The target is a C40 family peptidase from Psychromonas.

Target sequence: MTSVIKNYFRHVSLLAVVLLLAACSSAPKQAEIKTVTNAGNKILTKSESKEAKGHHSDSAKSSDQEMSPEDLLYVLLRSEYTHWVGSPYKYGGNTLSGIDCSSLVQQVFENSFNIDLPRTTEYQVKKGISIKKSELEVGDLVFFKTGRRTRHVGIYMGDDEFFHVSTSQGTKISSLSNVYWKKHYWQSRRIID

Starting binder sequence: EPEPVPELLEELGAALEEVVAEGGEGVPERAAHVFTQLAKRFPPEAREEVHELKFEYIRRLLQ

A model of the two together, with the target as the first chain:
């Protein structure tokens, strides 16, 4: 079962990526709709032939366009932010109508990175490797001591910003340079290497 | 009730095509969202492969 699925995905992933990206490289909009639809069918049938005409390409852009891993992480986190932004804080919550800080982190990591994190801040702070504040990278977890027994967590987004659920304002991006968050900063952890 | 993987891939491709055709701001982020939502419908043993496909697709969009 598992190996059959992996073989299927290997072939589909390679073909789907090649066909979809080839469509993207030629024109920005309308011509690509047909190619993506055909790529979906081609993955399923494999009998649809498109003529591969040998044409030399003077494009050397592929070597110039490698993006950093951090750029990919930022896009994925930005997508999660757009989904969650404005959701209100609710202790023990795990939905758009109410969510707490550690549940947000847990769901973002599961949904975007296929990484299972513990439910609570207490256990999340023990995961990954310790990171100095000066060495923060996109995707690192930032932890705060907001009360005597109260802990808080967010996801670093770069540029001194973090993605979290504010108890007063709901899910948002805040600054590590803000007086409150600077004062309450505790430690940081890197889960994604 | 597991959905057939080939039909899920076809639905994924159609949804991604719509995002690209719509264009505008945040195409890579919107594509990532489509992947994340549809990935929930894939069998659990396919999870790693779906994420790998997402990473490759988004990486190419960013070029």

All structures and binding changes described here are computational predictions, not experimental observations.

## Mutant 1: Y57W

Q: Y57, in the binder's third helix, has no consistent contact with the target. What does Y57W do?

A: Predicted affinity falls. The tryptophan reaches target V17 and L21, but the binder shifts, so accommodating the larger ring may cost more than those hydrophobic contacts return. The starting sequence remains the working design.

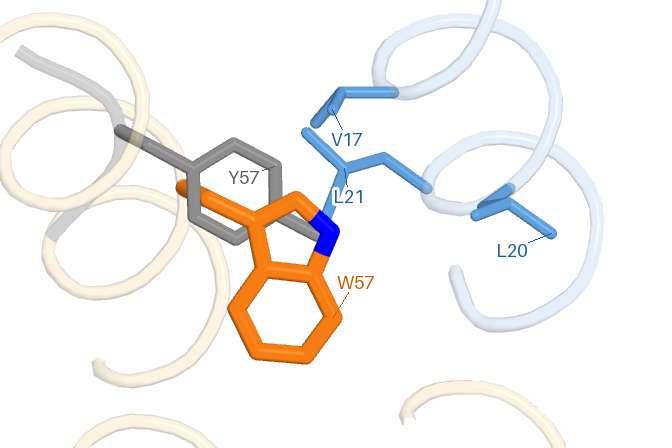
Y57W near target V17, L20 and L21, with the old side chain in gray, the new one in orange and target residues in blue. The close-ups each come from a single predicted structure, whose polar contacts are dashed; the discussion ignores those that don't recur across predictions.

## Mutant 2: E29P

Q: Binder E29, in the second helix, lies against target V75, R78 and S79, and makes a backbone hydrogen bond to S79. How does E29P fare?

A: It comes out far behind in the prediction, with no reliable placement on the target. Proline removes the long, charged side chain and constrains the backbone, and either could unsettle this contact.

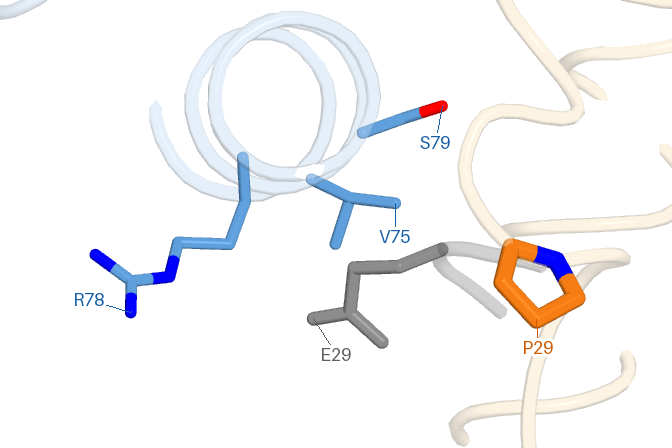
E29P laid onto the earlier design's pose, beside target V75, R78 and S79.

## Mutant 3: L62F

Q: Near the end of the binder's third helix, L62 rests on target M67 and V75. What happens with L62F?

A: Predicted binding is reduced. Phenylalanine touches the same two residues from a shifted pose. Its rigid ring adds no new partner and probably fits this patch less well than leucine.

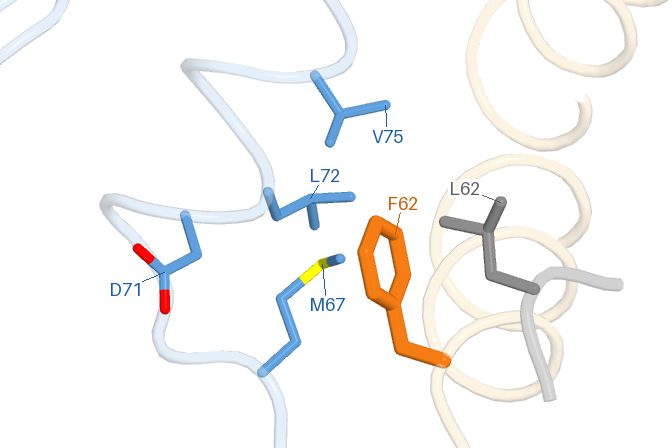
L62F with target M67, D71, L72 and V75.

## Mutant 4: R47Y

Q: R47, in the binder's third helix, has no regular partner on the target. Does R47Y make a difference?

A: It is expected to hurt badly, and the complex can no longer be modelled with confidence. The contacts do not explain this, though the lost positive charge may matter.

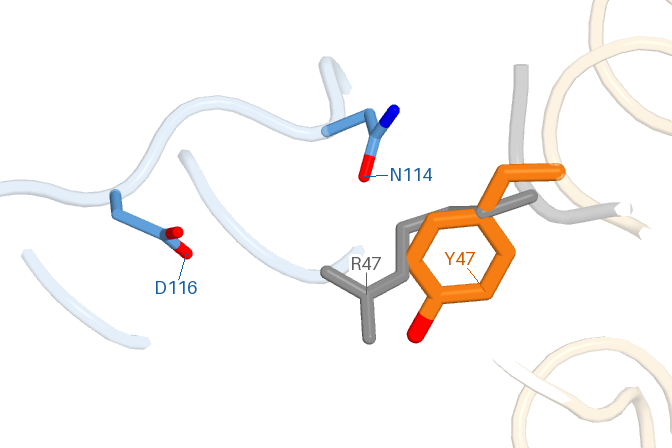
R47Y laid onto the earlier design's pose, near target N114 and D116.

## Mutant 5: A32N

Q: A32, in the binder's second helix, just grazes target L76 and S79. What is the effect of A32N?

A: Predicted affinity falls sharply, and no dependable binding arrangement emerges. The alanine may occupy a gap too tight for asparagine, whose polar amide would also be a poor neighbor for leucine.

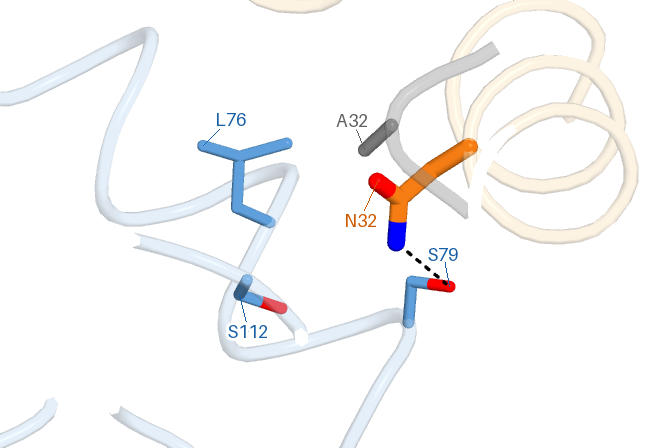
A32N with target L76, S79 and S112.

## Mutant 6: T36Q

Q: In the binder's second helix, T36 sits against target N111. How does T36Q compare?

A: It comes out behind in the prediction. Glutamine leaves N111 and only brushes target S79, E80 and H83. In the shifted pose, binder R47 gains a salt bridge to target E110, but binder E29 loses target S79 and binder H33 no longer rests on target H83. The longer side chain seems to disturb the seating of this helix.

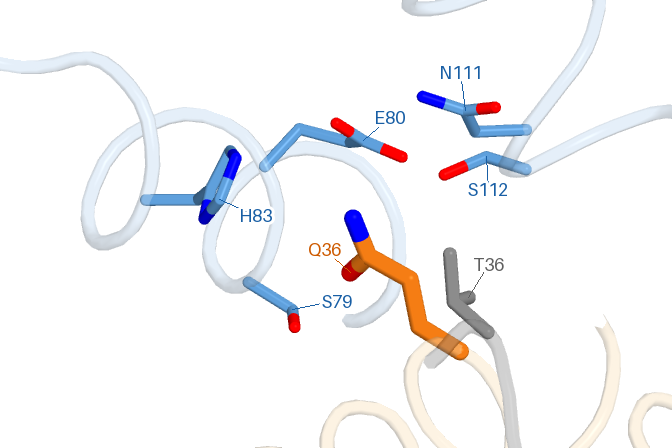
T36Q with target S79, E80, H83, N111 and S112.

## Mutant 7: P28M

Q: Binder P28, early in the second helix, touches target V75. What follows from P28M?

A: Predicted binding is greatly reduced, and the binder's position becomes uncertain. Methionine is hydrophobic enough for a valine neighbor, so the loss may lie in proline's compact shape or the rigidity it gives the start of a helix.

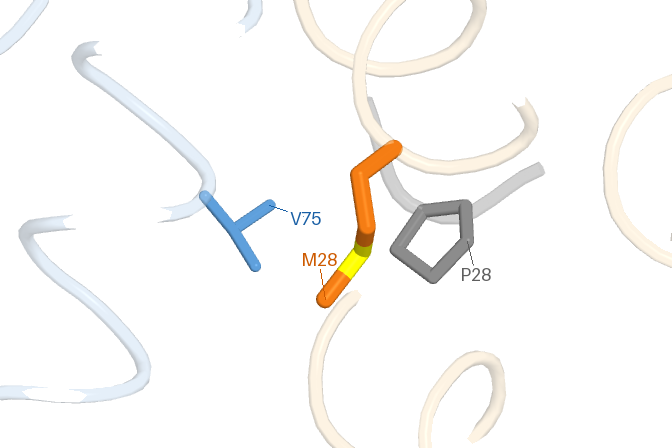
P28M laid onto the earlier design's pose, next to target V75.

## Mutant 8: A46V

Q: A46, in the loop before the binder's third helix, makes only glancing contact with target F9. What does A46V change?

A: Predicted affinity rises, and this mutant becomes the working design. The pose shifts, with the valine nestling against target I43, K46 and S47, while binder V20 picks up target C24. The branched side chain probably gives the loop a hydrophobic foothold that alanine is too small to provide.

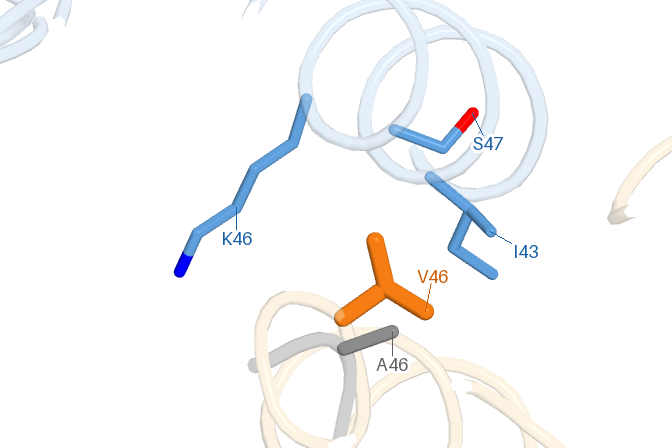
A46V with target I43, K46 and S47, the old binder laid onto the new pose.

## Mutant 9: E49H

Q: E49, in the binder's third helix, now lies along target K42, I43 and K46, forming a salt bridge with K46. How does E49H perform?

A: Predicted binding is essentially unchanged, and the mutation is not kept. The binder adopts a different pose, with the histidine against target I33. That arrangement may offset the lost salt bridge, so the tie says little about the bridge's own worth.

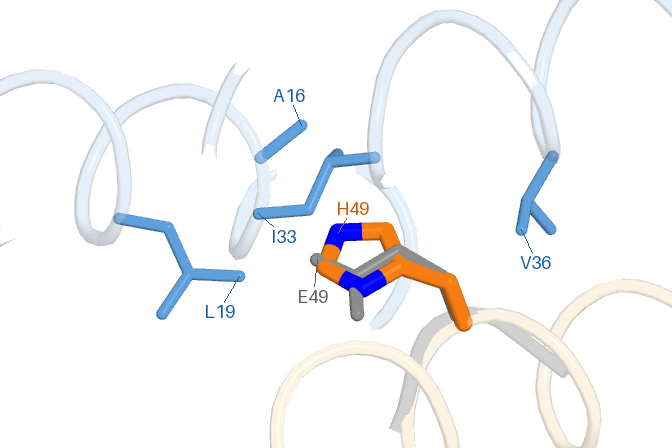
E49H with target A16, L19, I33 and V36, the old binder laid onto the new pose.

## Mutant 10: Q37L

Q: Q37, in the binder's second helix, lightly brushes target H83. Does Q37L matter?

A: The prediction puts it about level with the working design, which stays as it is. Leucine finds no lasting partner, suggesting that this position contributes little. The pose shifts and binder E29 and H33 lose their backbone hydrogen bonds to target S79, so those bonds may be dispensable in some arrangements.

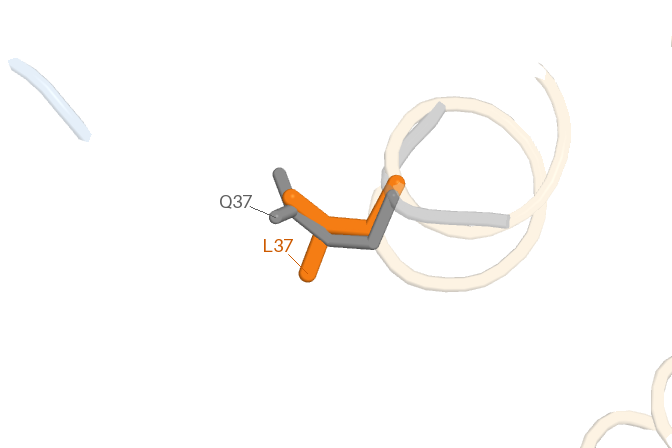
Q37L, the old binder laid onto the new pose, with no target residue close enough to draw.

## Mutant 11: F55Y

Q: F55, in the binder's third helix, presses against target L72 and L76. What comes of F55Y?

A: Predicted binding is improved, and F55Y joins A46V in the working design. The ring keeps both leucine contacts, and the residue gains a hydrogen bond to the backbone of target S112. Tyrosine's hydroxyl likely adds a polar anchor at the edge of this hydrophobic patch, outweighing a shift that separates binder V20 from target C24.

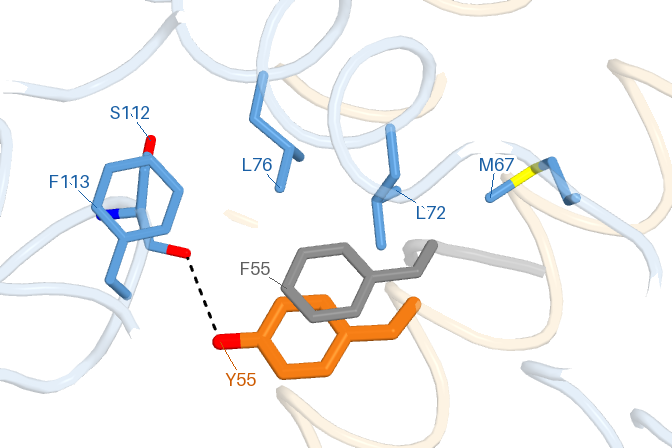
F55Y with target M67, L72, L76, S112 and F113.

## Mutant 12: A15K

Q: A15, in the binder's first helix, makes no sustained contact with the target. What does A15K do?

A: It is expected to help, and the working design becomes A15K+A46V+F55Y. The lysine has no stable target partner either, so any benefit is presumably indirect. As the pose shifts, binder L9 meets target I43, binder E49 meets target K42, and binder R60 hydrogen-bonds to the backbone of target E32. Why lysine prompts this is unclear.

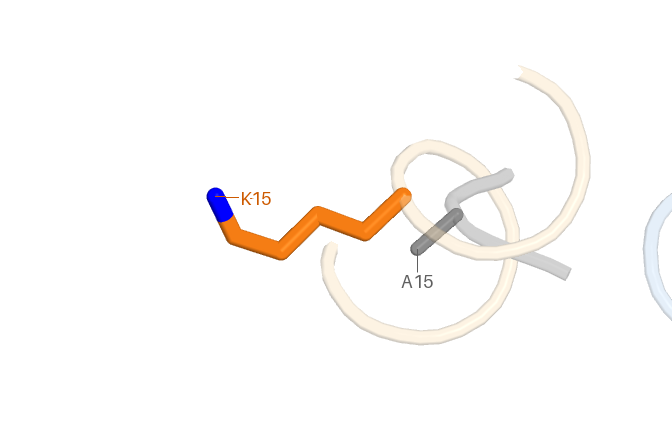
A15K, with no target residue close enough to draw.

## Mutant 13: E29W

Q: Binder E29 lies against target V75, R78 and S79, with a backbone hydrogen bond to S79. How does E29W fare?

A: Predicted affinity falls steeply. In a different pose, tryptophan keeps its links to S79, touches target E80 and H83, and hydrogen-bonds to E80, but leaves V75 and R78. The new contacts apparently cannot replace glutamate's fit beside the positively charged R78.

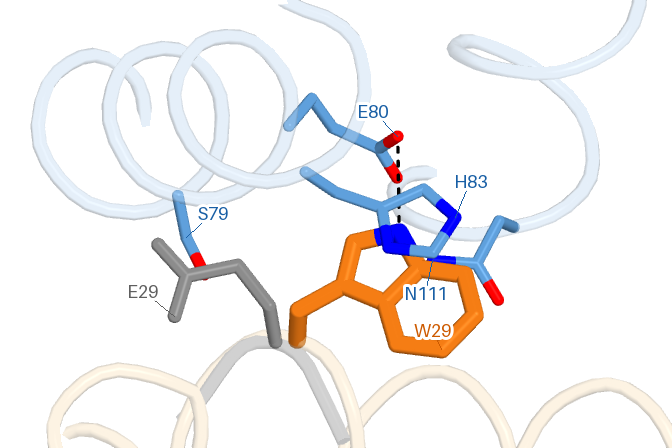
E29W with target S79, E80, H83 and N111, the old binder laid onto the new pose.

## Mutant 14: L61A

Q: L61, late in the binder's third helix, leans on target C24. What happens with L61A?

A: The mutant lands far behind in the prediction. Alanine only skims target L44 and S47, and the binder shifts. Binder L9, E49 and I58 lose target I43, K42 and V75 respectively, while new contacts include a hydrogen bond from binder K40 to target N111. Leucine's hydrophobic bulk probably helps hold the wider interface in place.

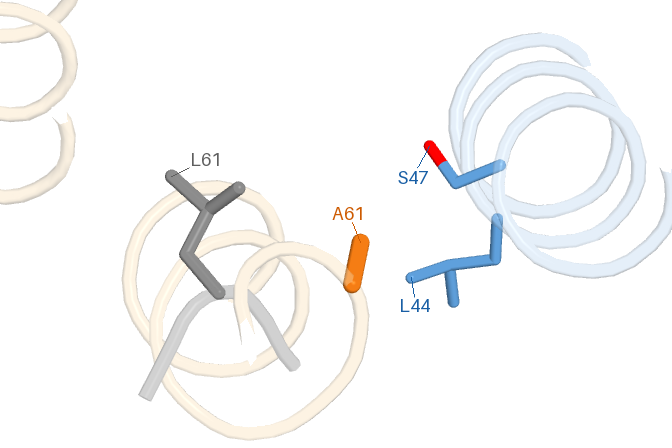
L61A with target L44 and S47, the old binder laid onto the new pose.

## Mutant 15: E29A

Q: What if binder E29, with its contacts to target V75, R78 and S79, is shortened by E29A?

A: This is expected to hurt considerably. Alanine retains S79, including the backbone hydrogen bond, but loses V75 and R78. In the shifted pose, binder T36 gains a hydrogen bond to the backbone of target N111 and binder K54 loses one, while binder L9 and H33 also give up contacts. Proline, tryptophan and alanine all do much worse in the predictions, which points to glutamate's own reach and charge as the likely requirement.

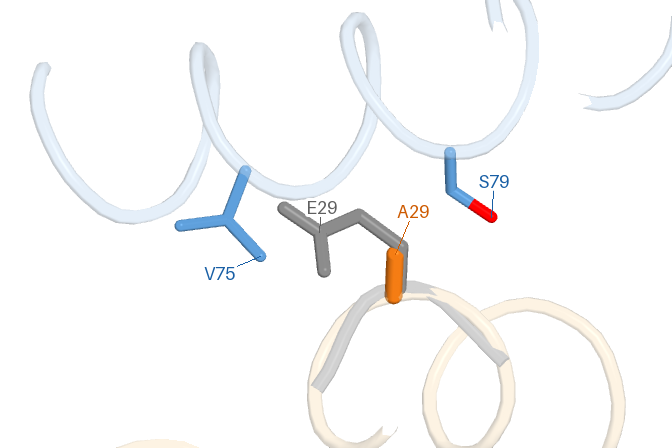
E29A with target V75 and S79, the old binder laid onto the new pose.

## Mutant 16: V50M

Q: V50, in the binder's third helix, sits against target I43. What is the result of V50M?

A: Predicted binding is reduced. Methionine keeps no consistent target contact, and the binder shifts. Binder R47 gains target N114, but binder L9 and L53 lose target I43, and binder V46 loses target S47. The longer chain seems to disrupt the close hydrophobic cluster around I43.

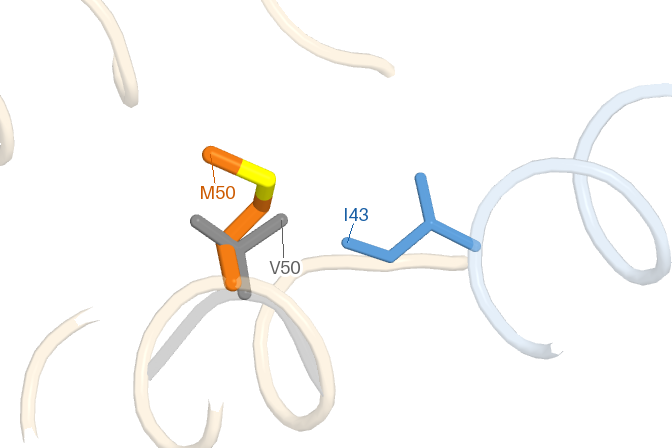
V50M beside target I43.

## Mutant 17: T36M

Q: Binder T36 rests on target N111. How does T36M compare with the working design?

A: Predicted affinity falls a long way. Methionine moves over to target E80 and H83, while binder E29 loses target S79 and binder H33 comes off target H83. Glutamine causes the same losses, suggesting that a long side chain here, polar or not, unseats the second helix.

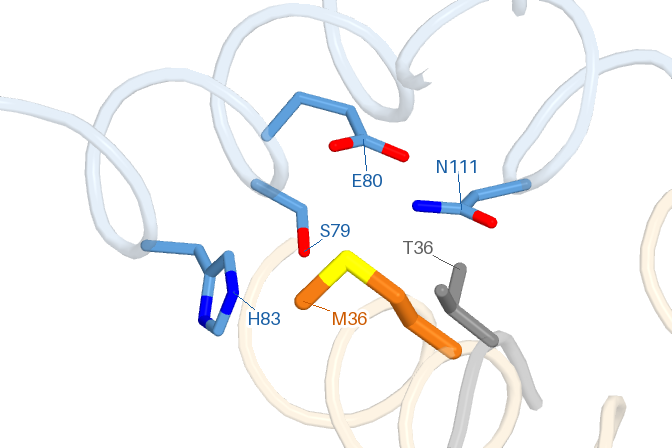
T36M with target S79, E80, H83 and N111.

## What the target wants

The best design is A15K+A46V+F55Y, which comes out far ahead of the start in the prediction and has a confidently modelled interface.

Final binder sequence: EPEPVPELLEELGAKLEEVVAEGGEGVPERAAHVFTQLAKRFPPEVREEVHELKYEYIRRLLQ

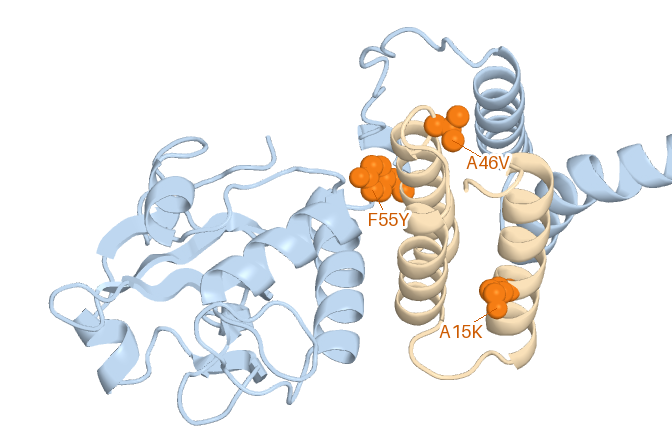
The whole final complex, with the target in pale blue, the binder in pale orange and the side chains that differ from the start as orange spheres.

The predictions favor well-fitted hydrophobic side chains along the binder's third helix and the loop before it. Binder V46 and V50, supported by L9 and L53, gather around target I43. Binder Y55, I58 and L62 cover the patch formed by target M67, L72, V75 and L76, with Y55 also hydrogen-bonding to the backbone of target S112. Binder Y57 and L61 meet target C24.

On the binder's second helix, the predictions favor proline at 28 against target V75, glutamate at 29 beside target R78, a small residue at 32 and a short one at 36 against target N111. They also favor binder K15 and R47, although neither has a steady target contact in the final design.

The changes to avoid, according to the predictions, are extra length or bulk at binder positions 32, 36, 50, 57 and 62, trimming L61, and replacing P28, E29 or R47 as tried here.